The target is a GFA family protein from Alphaproteobacteria: MSELQLDGGCLCGAVRFECRSKVLNAYKCHCRECQQSSGGGFMGVMWVHDRGFRFVKGEPKFHMSVPSAGRELHRGFCADCGATVIVRNTAAKGLLFIVPSALDDPSVFAPRMEIWTGRAYGWDLIDATTPTFEGQPSDQEMLSFATF

The starting binder is a nanobody, numbered sequentially along its chain: EVQLVESGGGLVQAGDSLRLSCTASGRTFKLLSMAWFRQAPGKEREFVSVIYLIDGYTDYADSVRGRFSISADSAKNTVYLQMNSLKPEDTAVYYCAVSNRLYFFSDDDEDEYTHWGQGTQVTVSS

The two are predicted to dock like this:
Amino acid sequence: MSELQLDGGCLCGAVRFECRSKVLNAYKCHCRECQQSSGGGFMGVMWVHDRGFRFVKGEPKFHMSVPSAGRELHRGFCADCGATVIVRNTAAKGLLFIVPSALDDPSVFAPRMEIWTGRAYGWDLIDATTPTFEGQPSDQEMLSFATF
Amino acid sequence: EVQLVESGGGLVQAGDSLRLSCTASGRTFKLLSMAWFRQAPGKEREFVSVIYLIDGYTDYADSVRGRFSISADSAKNTVYLQMNSLKPEDTAVYYCAVSNRLYFFSDDDEDEYTHWGQGTQVTVSS
Repeated sequence: MSELQLDGGCLCGAVRFECRSKVLNAYKCHCRECQQSSGGGFMGVMWVHDRGFRFVKGEPKFHMSVPSAGRELHRGFCADCGATVIVRNTAAKGLLFIVPSALDDPSVFAPRMEIWTGRAYGWDLIDATTPTFEGQPSDQEMLSFATF
Repeated sequence: EVQLVESGGGLVQAGDSLRLSCTASGRTFKLLSMAWFRQAPGKEREFVSVIYLIDGYTDYADSVRGRFSISADSAKNTVYLQMNSLKPEDTAVYYCAVSNRLYFFSDDDEDEYTHWGQGTQVTVSS
């Protein structure tokens, strides 16, 4: 609905971004790659308009992986401090994924779903009031929680 | 299942304009892109234009760029193709196509589109 100012960056300040966009979707992902790349039980993910986003200081380094769905994911992290700031999927046209921990105000993150909960560790409790998916939701399931 | 209904085709003179529309109805699902393709007699179906509903990005085949304009009305699940300065070579059956897939690699690849309309005839005489 209304656009937000979603500015942020890495831990050390070497990578900074500005973003003006609606929040198109938001969720917690508990898959193994998200656990390993975040260092926690999950990674938060926020969808924003790619055209509303720009780096204003530095650029992240990207690590590419091909998850089981066969699509390239590029996880952008600061080469100096290791903090993950964005994820890009080149096949998801018009979308950029912001990691909420990179925001200057991460309190705007409001998950609408939790995905890959079948990989969640017992110490990482799942919010039973939030819609959950044990694995990767279908594209239409993901989109049913999105707002354009 | 999604039903796509094209309208607005017809017979016009070279230089005229036409506006095609395509309305998606049936089971509700979120559409990510809507596109137009066309097939002239004896030719393969070719890409005309696409609109991405997430951010409003549009693209056009070179043969129609500057003459055709695509737009959408998300509240009505409808895509429009405004065709100006029509030429006899624009004569074709025009097809509406949509995709409900989040991941999309090529605008002009028919296999990227998940649902298709029956087509509407456009005939441009000189």

All structures and binding effects here are computed predictions, not measurements.

## Mutant 1: Lys30→Leu, Tyr52→Arg, Asp55→Glu

The binder's Lys30, in CDR1, hydrogen-bonds to target Gln140 and Ala146 and rests against Leu143 and Phe148. In CDR2, Tyr52 touches target Lys93, and Asp55 forms a salt bridge with target Arg51.

All told, this mutant is predicted to bind more weakly than the starting design, which remains the baseline. It has no reliable placement on the target, so contacts cannot explain the loss.

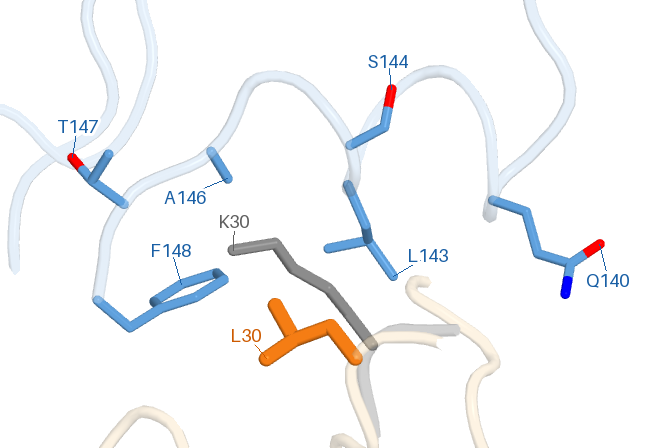
Lys30→Leu, with the old side chain gray, the new one orange, and target residues including Gln140, Leu143 and Phe148 blue. The close-ups each come from a single predicted structure, whose polar contacts are dashed; only those that persist from model to model count as bonds in the text.

## Mutant 2: Asp55→Tyr, Tyr103→Val

Asp55 pairs with target Arg51, while Tyr103, in CDR3, lies against target Arg71, Asn89, Ala91, Ala92 and Asp139.

With these swaps, the modelled complex seems more loosely bound. Its geometry is uncertain. Valine may be too short to replace the ring, but either swap could be responsible.

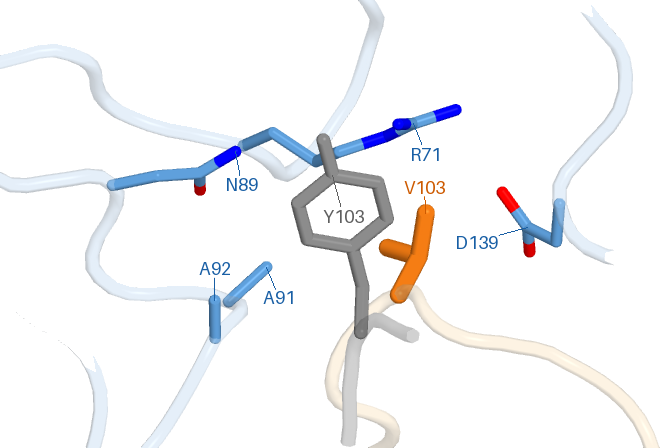
Tyr103→Val with target Arg71, Asn89, Ala91, Ala92 and Asp139.

## Mutant 3: Ile54→Tyr, Tyr103→Ile

Ile54, in CDR2, touches target Leu95 and Phe148, and Tyr103 covers the patch around target Ala91.

The pair weakens predicted binding, again without a trustworthy pose. Like valine, isoleucine branches near the backbone and may be a poor substitute for a flat ring, though its effect is not isolated.

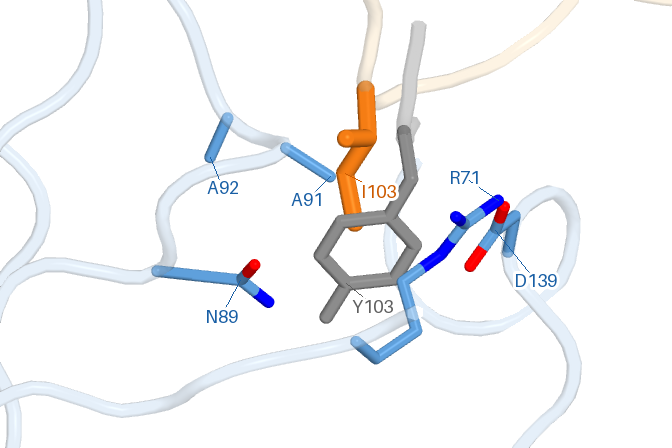
Tyr103→Ile with target residues including Arg71, Ala91 and Asp139.

## Mutant 4: Asp55→Ser, Phe105→Glu

Asp55 holds target Arg51 through both charge and backbone, and Phe105, in CDR3, leans on target Arg71.

All told, this mutant is predicted to bind more strongly, and it becomes the baseline. Ser55 makes backbone hydrogen bonds to target His49 and Arg51, bonds to the backbone of Lys93, and nestles against Gly94 and Leu95. Binder Ile54 now reaches target Trp47, and binder Tyr57 meets target Lys93 and Gly94. Glu105 has no consistent partner. The small serine may let CDR2 settle closer, though the swaps share the credit.

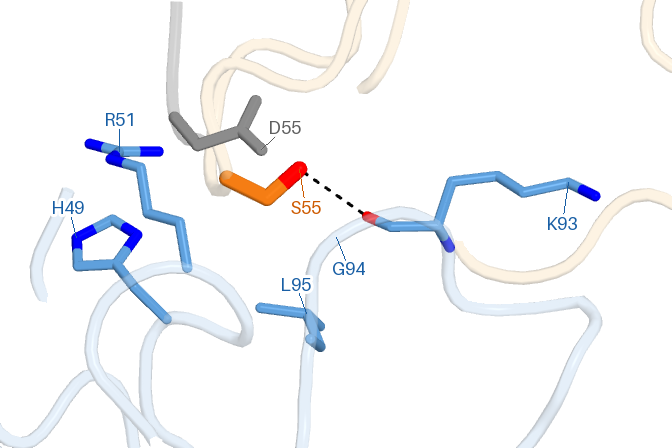
Asp55→Ser with target His49, Arg51, Lys93, Gly94 and Leu95.

## Mutant 5: Tyr57→Lys, Arg101→Ile

Tyr57 lies over target Lys93 and Gly94, while Arg101, in CDR3, only grazes target Asp139.

With these swaps, the modelled complex seems far more loosely bound. No dependable pose emerges. One possibility is that Lys57 gives up a useful ring while bringing positive charge near target Lys93.

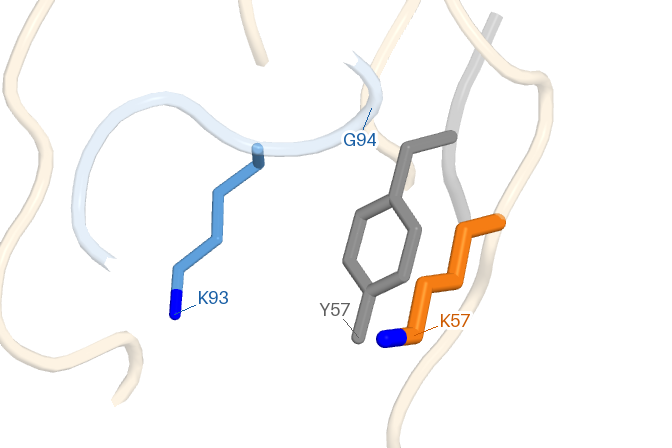
Tyr57→Lys with target Lys93 and Gly94.

## Mutant 6: Ile54→Leu, Arg101→Lys

Ile54 sits against target Trp47, Leu95 and Phe148, and Arg101 brushes target Asp139.

These swaps strengthen predicted binding, and both join the baseline. Leu54 keeps those partners and adds target Leu24 and Ala146. Lys101 stays peripheral, and binder Lys30 loses a hydrogen bond to the backbone of target Leu143. Leucine branches farther from the backbone than isoleucine and probably fits this hydrophobic patch better, although Lys101 may contribute.

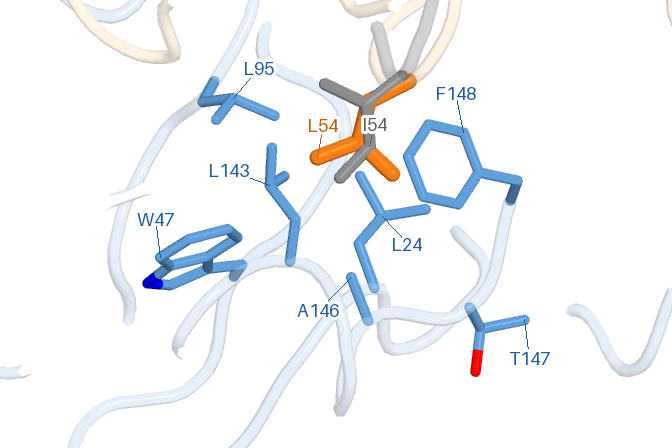
Ile54→Leu with target residues including Leu24, Trp47, Leu95, Ala146 and Phe148.

## Mutant 7: Leu53→Ile

Leu53, in CDR2, makes only glancing contact with target Phe148.

All told, the Leu53→Ile mutant is predicted to bind about as well, so the baseline stays. Ile53 rests more fully on Phe148, which apparently adds little.

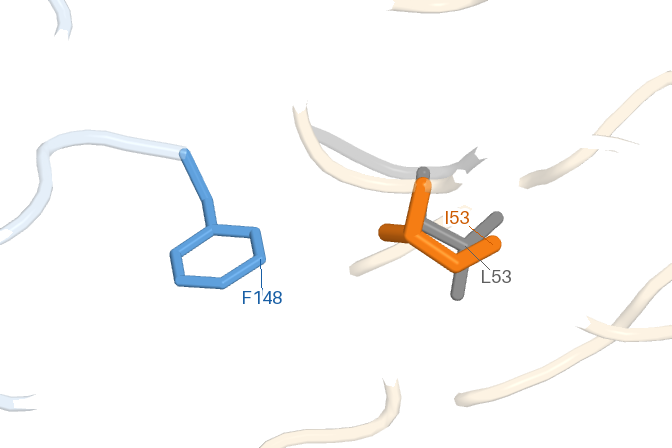
Leu53→Ile with target Phe148.

## Mutant 8: Lys30→Arg, Tyr103→Phe

Lys30 contacts target Gln140, Leu143 and Phe148. Tyr103 fills its usual site between target Arg71 and Asp139.

With these swaps, the modelled complex seems about as tightly bound, and neither is kept. Arg30 makes the same contacts as lysine. Phe103 loses target Asp139 but holds the rest, while binder Leu54 loses target Ala146. At 103, the ring seems to matter more than the hydroxyl.

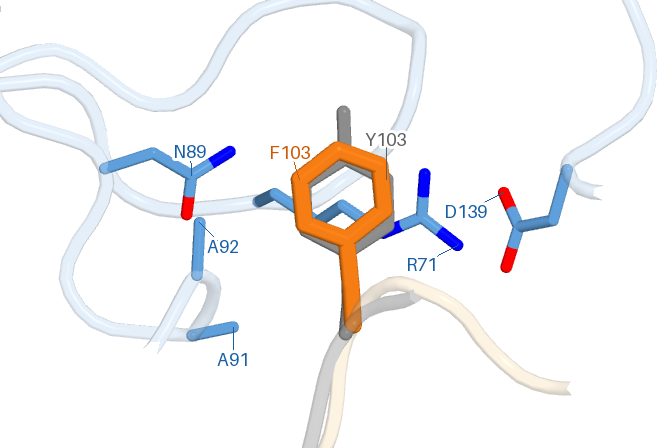
Tyr103→Phe with target Arg71, Asn89, Ala91, Ala92 and Asp139.

## Mutant 9: Phe29→Leu, Phe104→Glu

In this baseline, Phe29 in CDR1 just brushes target Gln140. Phe104 in CDR3 shares a backbone-to-backbone hydrogen bond with target Ala91.

The swaps leave predicted binding essentially unchanged and are set aside. Leu29 settles against target Gln140, binder Leu102 gains target Leu143, and binder Tyr103 loses target Asp139. Glu104 keeps the backbone bond, which may explain why so different a side chain is tolerated.

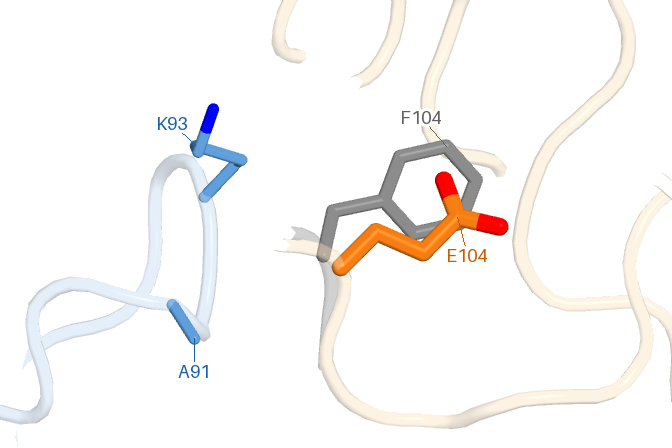
Phe104→Glu with target Ala91 and Lys93.

## Mutant 10: Leu53→Glu, Tyr57→Asn

Leu53 skims target Phe148, and Tyr57 covers target Lys93 and Gly94.

All told, this mutant is predicted to bind far more weakly. Neither new residue keeps a steady hold on the target. Binder Leu54 loses target Trp47 and Ala146, and binder Ser55 loses its bond to target His49, although binder Leu32 gains target Phe148. The polar replacements seem to unseat much of CDR2.

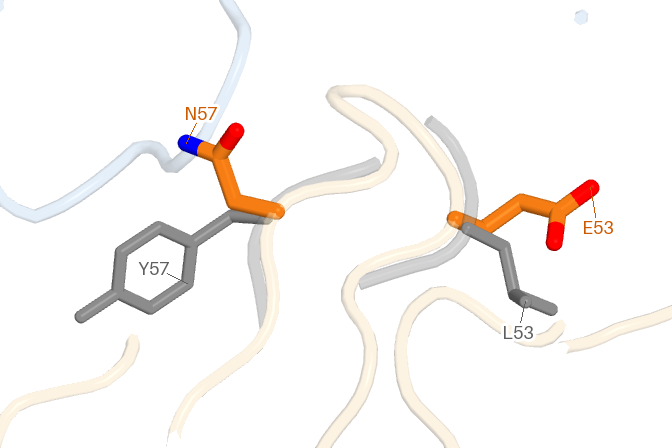
Tyr57→Asn and Leu53→Glu, with the old binder overlaid on the new pose and no target residue near enough to draw.

## Mutant 11: Tyr52→Phe, Phe104→Ile, Asp107→Glu

Tyr52 lies against target Lys93, which Asp107 in CDR3 scarcely reaches in this baseline. Phe104 bonds through its backbone to target Ala91.

With these swaps, the modelled complex seems more tightly bound, and all three enter the baseline. Phe52 and Ile104 preserve the old contacts, while Glu107 forms a salt bridge with Lys93. Glutamate's longer reach is a plausible benefit, but no swap is tested alone.

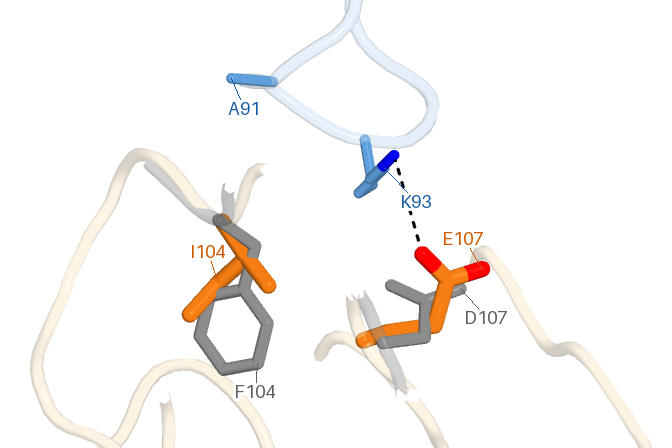
Phe104→Ile and Asp107→Glu with target Ala91 and Lys93.

## Mutant 12: Leu54→Thr

Leu54 touches target Leu24, Trp47, Leu95, Ala146 and Phe148.

Leu54→Thr weakens predicted binding. Thr54 retains only Phe148. Binder Ser55 also loses target His49 and Leu95, and binder Lys30 loses target Phe148. Threonine is probably too short and polar to fill this patch and steady the surrounding contacts.

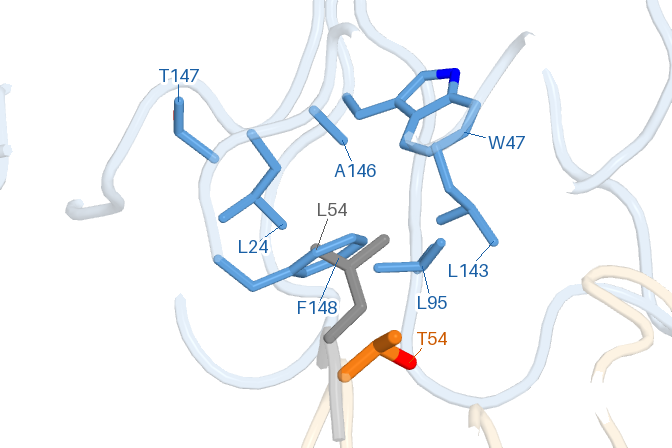
Leu54→Thr with target residues including Leu24, Trp47, Leu95 and Phe148.

## Mutant 13: Phe52→Tyr, Leu53→Val

Phe52 contacts target Lys93, and Leu53 now rests on target Phe148.

All told, this mutant is predicted to bind more weakly. Both positions keep their partners, but the salt bridge from binder Glu107 to target Lys93 disappears. The restored hydroxyl might disturb that lysine, or the shorter valine might shift the loop.

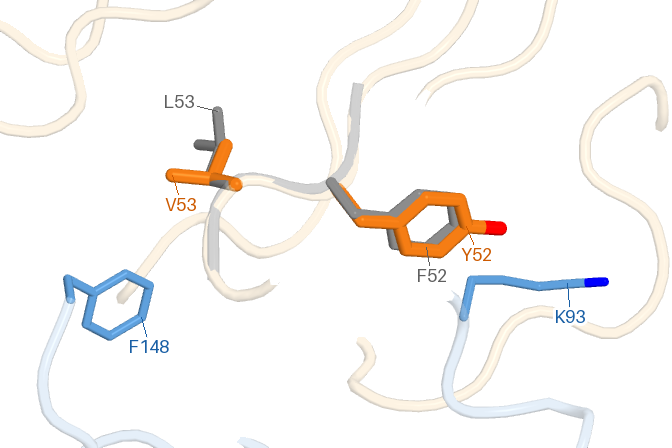
Phe52→Tyr and Leu53→Val with target Lys93 and Phe148.

## Mutant 14: Leu32→Ala

Leu32, in CDR1, presses against Leu143 on a target helix.

With Leu32→Ala, the modelled complex seems far more tightly bound, and this becomes the baseline. Ala32 hardly reaches Leu143, but other binder residues gain: Lys30 meets target Ser144, Leu102 meets target Met142, and Tyr103 makes a backbone hydrogen bond to target Asp139. Leucine's bulk was probably holding the binder's loops away from the helix.

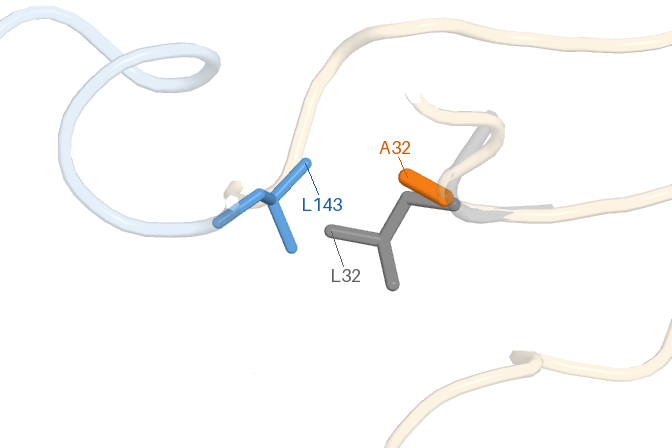
Leu32→Ala with target Leu143.

## Mutant 15: Tyr57→Phe, Tyr103→Phe, Glu107→Thr

Tyr57 covers target Lys93 and Gly94, Tyr103 occupies the patch around target Ala91, and Glu107 pairs with target Lys93.

These swaps leave predicted binding about the same, so the baseline stands. Phe57 keeps its contacts, Phe103 trades target Asn89 for Trp47, and Thr107 touches Lys93 without a salt bridge. Binder Glu105 gains a hydrogen bond to target Thr90, while binder Lys30 and Leu102 lose target Phe148 and Met142, respectively. Both hydroxyls and the salt bridge look dispensable, though gains may be offsetting losses.

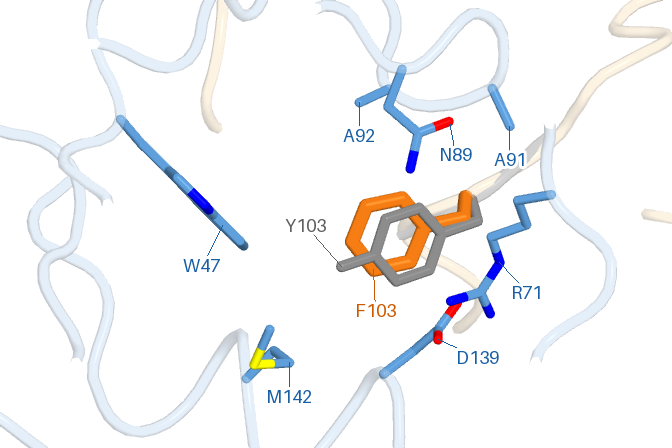
Tyr103→Phe with target residues including Trp47, Arg71, Asn89 and Asp139.

## Mutant 16: Ser55→Glu

Ser55 hydrogen-bonds with target His49, Arg51 and Lys93 while tucked against Gly94 and Leu95.

All told, the Ser55→Glu mutant is predicted to bind far more weakly. Glu55 still touches that target loop and bonds to His49, but the bonds to Arg51 and Lys93 are gone. Binder Leu54 loses target Leu95, binder Leu102 loses target Met142, and binder Glu105 loses a backbone bond to target Lys93. The site appears too tight for a long, charged side chain.

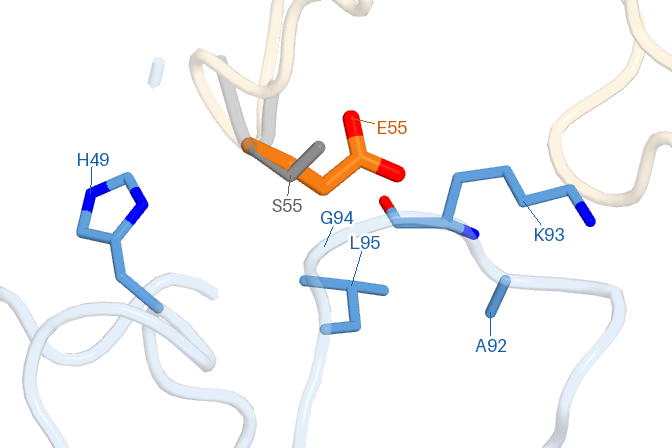
Ser55→Glu with target His49, Ala92, Lys93, Gly94 and Leu95.

## Mutant 17: Ser55→Asp, Leu102→Arg

Ser55 bonds to target His49, Arg51 and Lys93. Leu102, in CDR3, sits among target Trp47, Asp139, Met142 and Leu143.

With these swaps, the modelled complex seems far more loosely bound. Asp55 loses the bonds to His49 and Lys93. Arg102 loses Met142 and Leu143 and forms no salt bridge with Asp139. Binder Tyr103 and Glu105 also lose backbone bonds, though Glu107 adds contact with target Lys93. Charge probably suits neither the snug site at 55 nor the largely hydrophobic one at 102, but the effects cannot be separated.

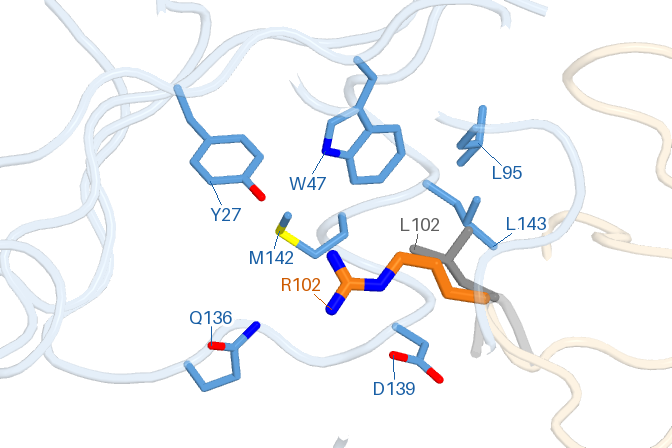
Leu102→Arg with target residues including Trp47, Asp139, Met142 and Leu143.

## What the predictions favor

The best design is mutant 14, predicted to bind far more strongly than the start, with a confidently modelled interface. It carries Leu32→Ala, Tyr52→Phe, Ile54→Leu, Asp55→Ser, Arg101→Lys, Phe104→Ile, Phe105→Glu and Asp107→Glu.

Its sequence is: EVQLVESGGGLVQAGDSLRLSCTASGRTFKLASMAWFRQAPGKEREFVSVIFLLSGYTDYADSVRGRFSISADSAKNTVYLQMNSLKPEDTAVYYCAVSNKLYIESEDDEDEYTHWGQGTQVTVSS

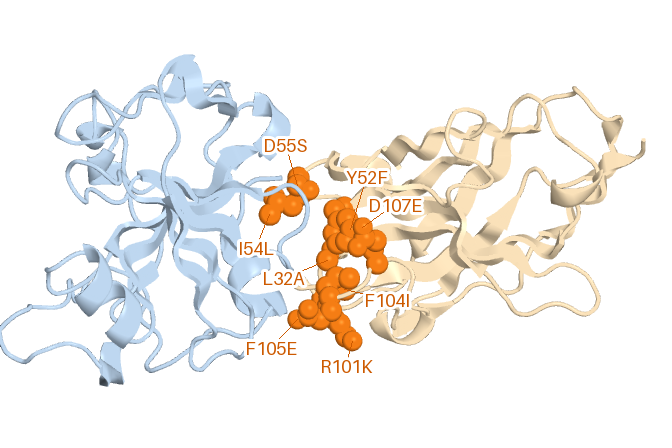
The whole final complex, with the target pale blue, the binder pale orange, and side chains that differ from the start as orange spheres.

The predictions favor hydrophobic anchors with small residues nearby. Leucines at binder positions 54 and 102 cover the target surface around Trp47. Serine at 55 fits against the target loop from Lys93 to Leu95, and alanine at 32 appears to let binder Lys30 and CDR3 close in on the helix bearing target Leu143.

Aromatic rings are favored at binder positions 57 and 103, where tyrosine and phenylalanine both seem to serve. Phenylalanine at 52 and glutamate at 107 suit target Lys93, though that evidence comes from combined swaps and the salt bridge seems replaceable. Position 104 bonds through its backbone and accepts varied side chains.

The clearest things to avoid are leucine's bulk at 32, a short polar residue at 54 and an acidic one at 55. From combined swaps, the predictions also argue against losing the rings at 57 and 103, or placing charge at 53 or 102.